Designing an antibody Fv against a DUF2442 domain-containing protein

How do you grip a surface where acidic side chains lie among hydrophobic ones? Covering the greasy parts also strips water from neighbouring carboxylates, and that costs energy. This is the problem posed by our target, a DUF2442 domain-containing protein from Verrucomicrobiales.

Here is the target: MSTTLDTTQPTLQDCEVACLRVTEDFRLSLRFRDGLVAELDFRDDLAEDHGPMSEPLRDPAYFAQVAIEDGVLVWPHGYDIDPVTLHTWARQGYIA

And here is our starting Fv: VH: EVQLVQSGAEVKKPGSSVKVSCKASGYTFTLYRIHWVRQAPGQGLEWIGYISTYNGNTKYAQKFQGRVTLTSDKSTSTAYMELSSLRSEDTAVYYCARYRSHSVYRQVWGQGTTVTVSS VL: DIQMTQSPSSLSASVGDRVTITCRASEHISDKLSWYQQKPGKVPKLLIYNVAYLIEGVPSRFSGSGSGTDFTLTISSLQPEDVATYYCQHYDSHPYTFGQGTRLEIK

Numbering runs sequentially along each chain, with no antibody scheme. Every structure and outcome here comes from computation, not from an assay. Each trial modifies the incumbent, the best design so far.

Trial 1. We put asparagine in place of heavy-chain Ser52, which has no steady contact, and isoleucine in place of heavy-chain Ser101, which hydrogen-bonds from CDR-H3 to target Gly78 and Asp80. The pair is predicted to stabilize the complex and is carried forward. The isoleucine packs against target Met53 and holds Asp80 through its backbone, while the asparagine grazes that methionine. Hydrophobic contact plausibly helps, though neither replacement is isolated.

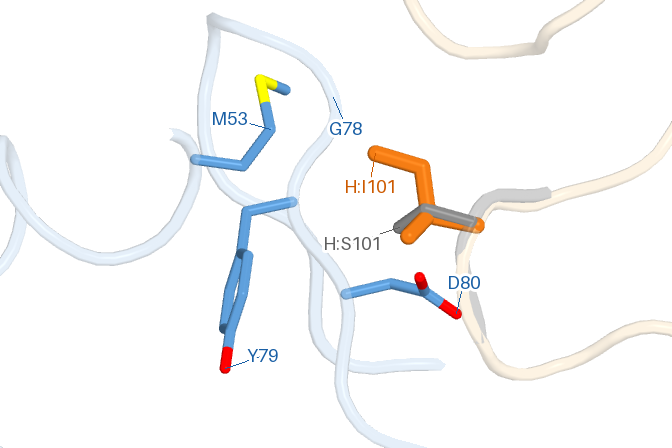
Isoleucine (orange) in place of heavy-chain Ser101 (gray), with target Met53, Gly78 and Asp80 (blue). In every panel, a dashed line is a polar contact in that particular model; only those that persist from model to model count as bonds in the text.

Trial 2. Aspartate goes in place of heavy-chain Ser103, which touches target Val72 and hydrogen-bonds to Asp80 and Ile81, and histidine in place of light-chain Glu56, which grazes target Gln13. Predicted affinity probably sinks far below the incumbent's. The aspartate sits near target Asp80 and Asp82, suggesting charge repulsion.

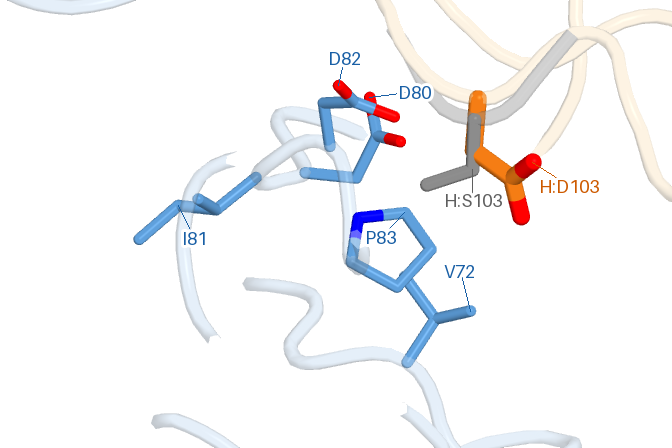
Aspartate in place of heavy-chain Ser103, with target Asp80 and Asp82.

Trial 3. The heavy chain takes asparagine in place of Tyr32, which grazes target Glu69 and Asp70; alanine in place of Ser103; and histidine in place of Tyr105, which meets target Leu12, Pro83 and Glu16. From what the model says, this likely diminishes binding greatly. The asparagine bonds to target Glu69, but the side-chain hydrogen bonds of the other two positions disappear, which may outweigh that gain.

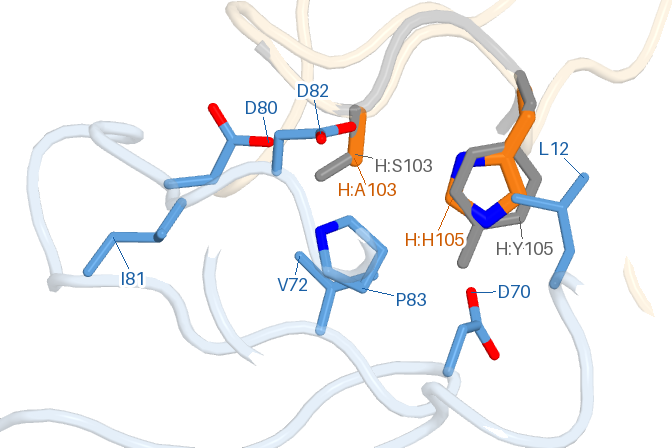
Alanine and histidine in place of heavy-chain Ser103 and Tyr105, with target Leu12, Asp80 and Pro83.

Trial 4. The heavy chain takes valine in place of Tyr54, which rests on target His77; tryptophan in place of Arg98, without steady contact; and lysine in place of Arg106, which salt-bridges target Glu16. Predicted stability is essentially unchanged, so the incumbent stays. Lysine bridges both target Glu16 and Asp70, perhaps offsetting valine's weaker contact.

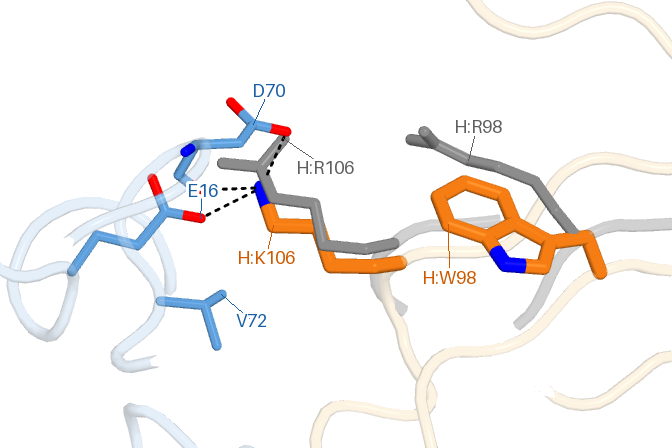
Lysine and tryptophan in place of heavy-chain Arg106 and Arg98, with target Glu16 and Asp70.

Trial 5. The light chain takes threonine in place of Val51 in CDR-L2, with tyrosine in place of His94 and tryptophan in place of Tyr96 in CDR-L3. None of the originals steadily touches the target. Predicted affinity probably rises, and this becomes the incumbent. The new residues make no steady contact either. Elsewhere, heavy-chain Tyr32 gains a hydrogen bond to target Glu69 and heavy-chain Leu31 loosens from target Pro76, but the contacts do not clearly explain the gain.

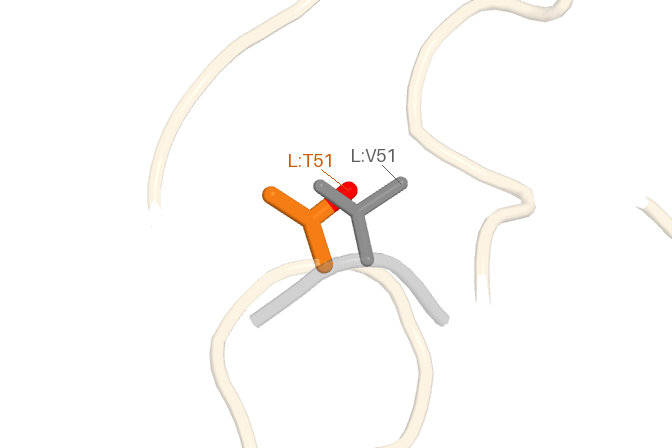
Threonine in place of light-chain Val51, with no target residue close enough to draw.

Trial 6. We try threonine in place of heavy-chain Arg33, without steady contact, and phenylalanine in place of heavy-chain Tyr105, which hydrogen-bonds to target Glu16. The model suggests little effect on binding, and the incumbent stays. The ring still packs against target Leu12 and Pro83, so the lost hydrogen bond seems dispensable.

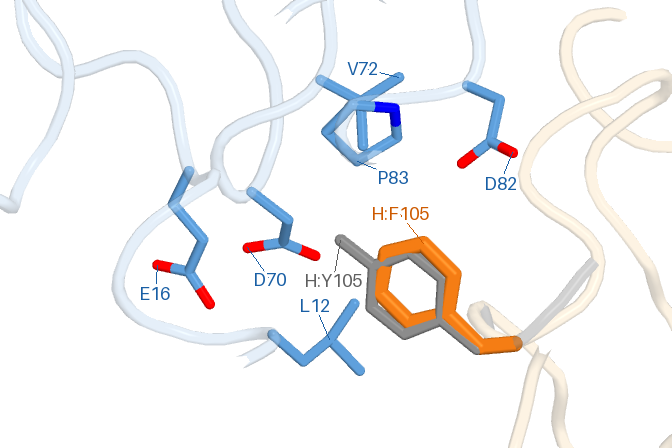
Phenylalanine in place of heavy-chain Tyr105, with target Leu12, Glu16 and Pro83.

Trial 7. Aspartate goes in place of heavy-chain Leu31, which skims target Glu69 and Trp75 through Gly78, and leucine in place of heavy-chain Ile101, on target Met53. These are predicted to destabilize the complex. The leucine keeps its predecessor's contacts and adds target Tyr79, so the likelier culprit is the aspartate's charge beside target Glu69.

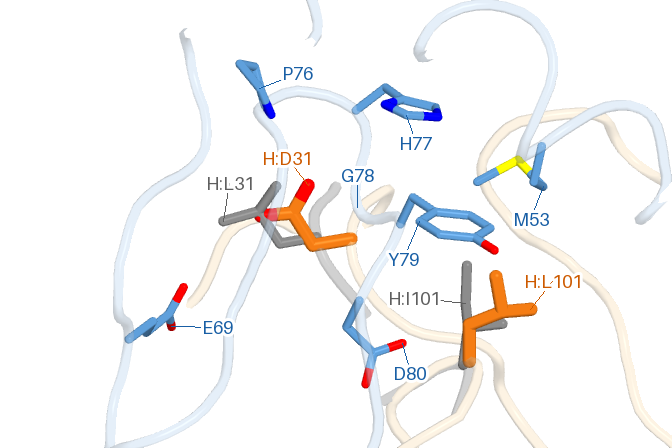
Aspartate and leucine in place of heavy-chain Leu31 and Ile101, with target Met53, Glu69 and Tyr79.

Trial 8. We put asparagine in place of heavy-chain His102 and lysine in place of heavy-chain Ser103, both partners of target Asp80, and leucine in place of light-chain Tyr53, which covers target Gln9, Thr11, Leu12 and Val84. Computed affinity probably falls far below the incumbent's. Lysine salt-bridges target Asp80, but asparagine has no steady contact and leucine keeps only target Val84. A complementary charge apparently cannot repay so much lost fit.

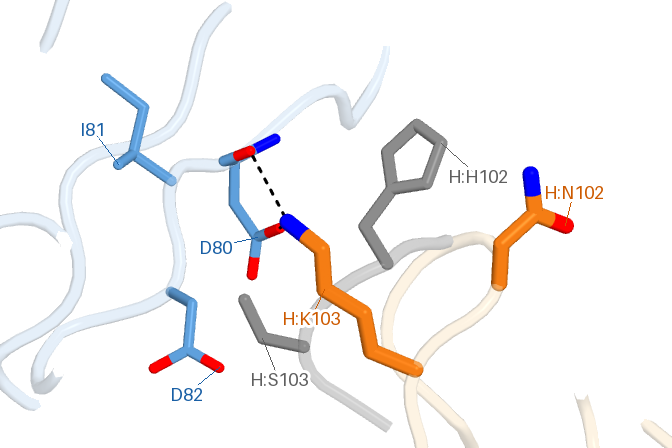
Asparagine and lysine in place of heavy-chain His102 and Ser103, with target Asp80, the old binder laid onto the new pose.

Trial 9. The heavy chain takes proline in place of Asn55, which grazes target Met53; valine in place of Ile101, which packs there; and alanine in place of Tyr105, on target Leu12 and Pro83. By the model's account, binding likely weakens sharply. Valine keeps isoleucine's contacts, while alanine loses target Pro83 and Glu16. The missing ring is a plausible cause, though proline could also distort CDR-H2.

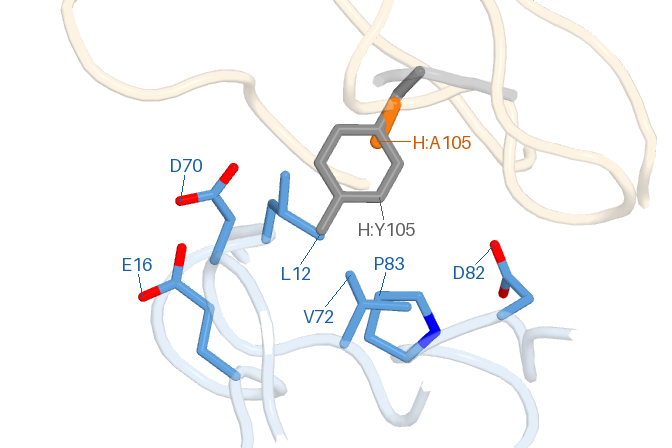
Alanine in place of heavy-chain Tyr105, with target Leu12 and Pro83.

Trial 10. Isoleucine goes in place of heavy-chain Tyr54, on target His77; serine in place of heavy-chain Arg100, which salt-bridges target Glu69 and lies against Val74 and Asp80; and threonine in place of light-chain Asn50, which grazes target Val84. The complex is predicted to be strongly destabilized. The model cannot place this variant reliably, so blaming the lost arginine remains conjecture.

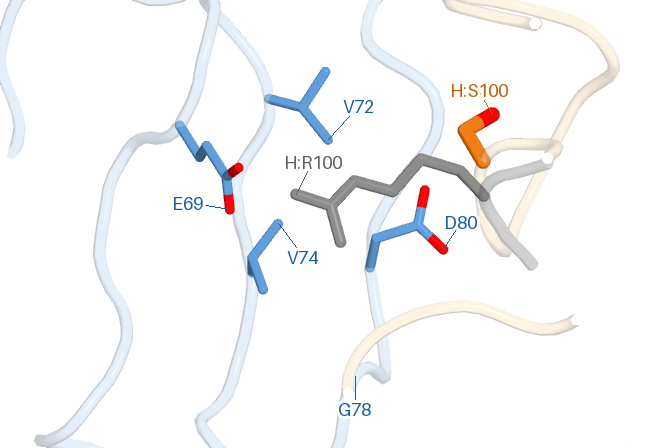
Serine in place of heavy-chain Arg100, laid onto the earlier pose, with target Glu69, Val74 and Asp80.

Trial 11. We try tryptophan in place of heavy-chain His102, on target Tyr79 and Asp80; lysine in place of heavy-chain Arg106, paired with target Glu16; and aspartate in place of light-chain Tyr49, a framework residue touching target Leu12 and hydrogen-bonding to Asp82. Predicted affinity probably drops far below the incumbent's. The aspartate faces target Asp82, and the tryptophan loses a bond to target Asp80's backbone. Repulsion and a disturbed CDR-H3 may both contribute.

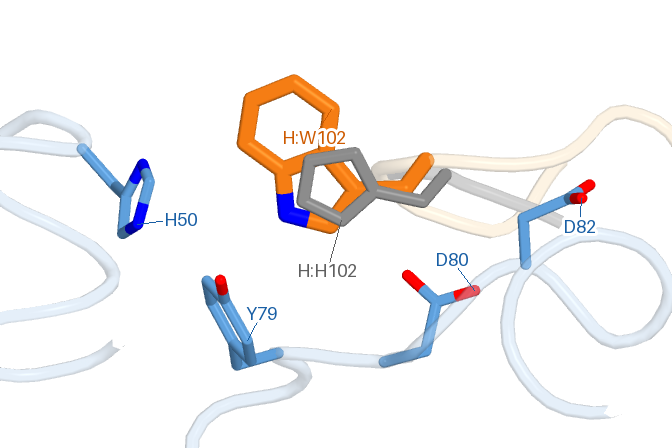
Tryptophan in place of heavy-chain His102, with target Tyr79 and Asp80.

Trial 12. The heavy chain takes glutamine in place of Arg100, partner of target Glu69, and arginine in place of Ser103, against target Val72 and Asp80. The model says binding likely diminishes greatly. No trustworthy arrangement emerges, so a lost salt bridge and crowding are only possibilities.

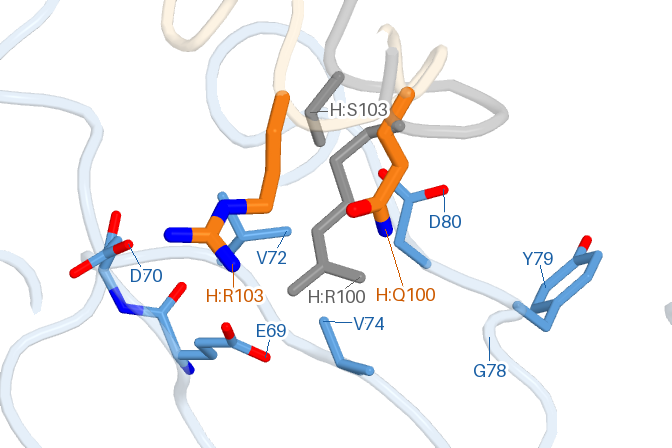
Glutamine and arginine in place of heavy-chain Arg100 and Ser103, laid onto the earlier pose, with target Glu69, Val72 and Asp80.

Trial 13. Serine goes in place of heavy-chain Ile101, on target Met53; glycine in place of heavy-chain His102, on target Tyr79 and Asp80; and tyrosine in place of light-chain Ala52, whose backbone bonds to target Gln9. The prediction is a far less stable complex. Serine and tyrosine merely brush the target, and glycine lets go, suggesting that CDR-H3 has lost its seating.

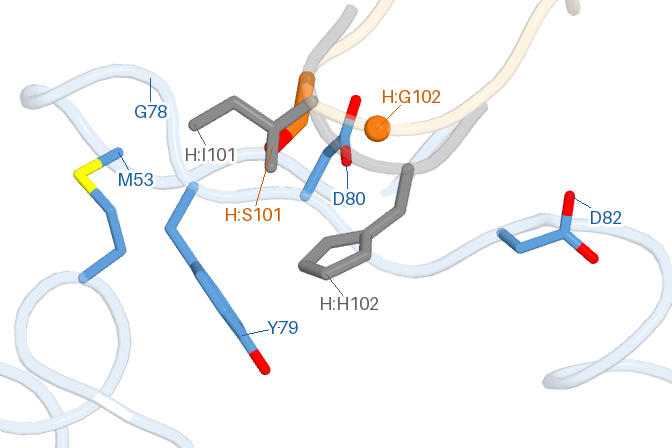
Serine and glycine in place of heavy-chain Ile101 and His102, with target Met53, Tyr79 and Asp80.

Trial 14. We put serine in place of both heavy-chain Asn52 and Ile101, neighbours of target Met53, and glycine in place of light-chain Ser93, without steady contact. Modelled affinity probably sinks below the incumbent's. Heavy-chain Ser101 hydrogen-bonds to target Asp80, but neither serine reaches the methionine. This mirrors the first trial and again suggests that the packing matters.

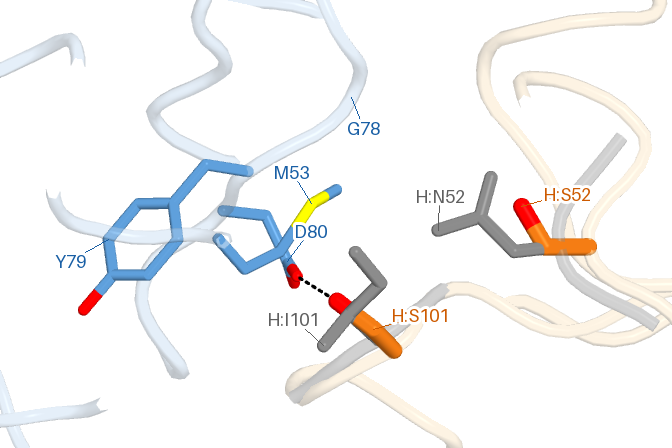
Serines in place of heavy-chain Asn52 and Ile101, with target Met53 and Asp80.

Trial 15. Tyrosine goes in place of heavy-chain Leu31, which skims target Glu69 and Pro76; asparagine in place of heavy-chain Arg106, which holds target Glu16 and Asp70; and lysine in place of light-chain Tyr49, on target Leu12 and Asp82. According to the model, binding likely weakens greatly. Tyrosine gains packing and lysine salt-bridges target Asp82, but asparagine scarcely reaches the target. Losing the arginine's salt bridge, along with some CDR-H3 packing, may outweigh both gains.

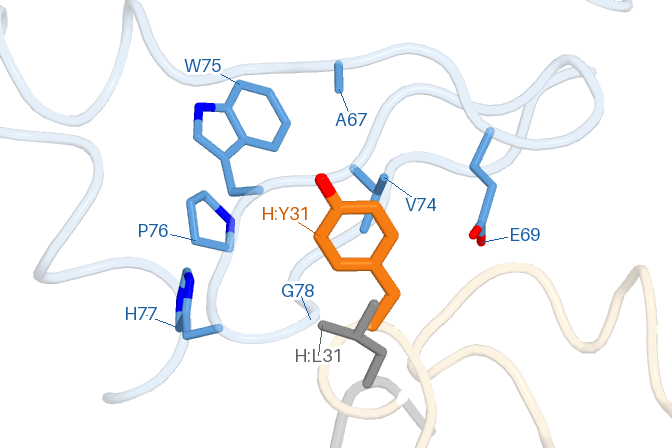
Tyrosine in place of heavy-chain Leu31, with target Glu69, Val74 and Pro76.

Our best design is therefore that of trial 5, predicted to bind far better than the start. It carries heavy-chain Asn52 and Ile101 with light-chain Thr51, Tyr94 and Trp96.

Here is its sequence: VH: EVQLVQSGAEVKKPGSSVKVSCKASGYTFTLYRIHWVRQAPGQGLEWIGYINTYNGNTKYAQKFQGRVTLTSDKSTSTAYMELSSLRSEDTAVYYCARYRIHSVYRQVWGQGTTVTVSS VL: DIQMTQSPSSLSASVGDRVTITCRASEHISDKLSWYQQKPGKVPKLLIYNTAYLIEGVPSRFSGSGSGTDFTLTISSLQPEDVATYYCQHYDSYPWTFGQGTRLEIK

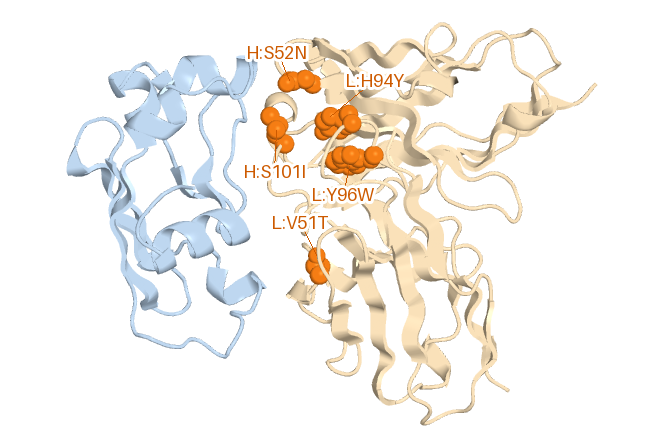
The final complex, target pale blue and binder pale orange, with changed side chains as orange spheres.

So what does this target want? The predictions favor a heavy-chain CDR-H3 that hydrogen-bonds closely around target Asp80, with hydrophobic Ile101, His102 and a small, hydroxyl-bearing Ser103. They favor positive charges flanking that stretch: heavy-chain Arg100 for target Glu69, and arginine or perhaps lysine at heavy-chain 106 for target Glu16. They also favor aromatic rings around target Leu12, from light-chain Tyr49 and Tyr53 and from tyrosine or phenylalanine at heavy-chain 105. Because the replacements come in groups, each preference is an inference. On that evidence, avoid acids beside the target's carboxylates, long side chains at heavy-chain 103, and trading established packing for a new salt bridge.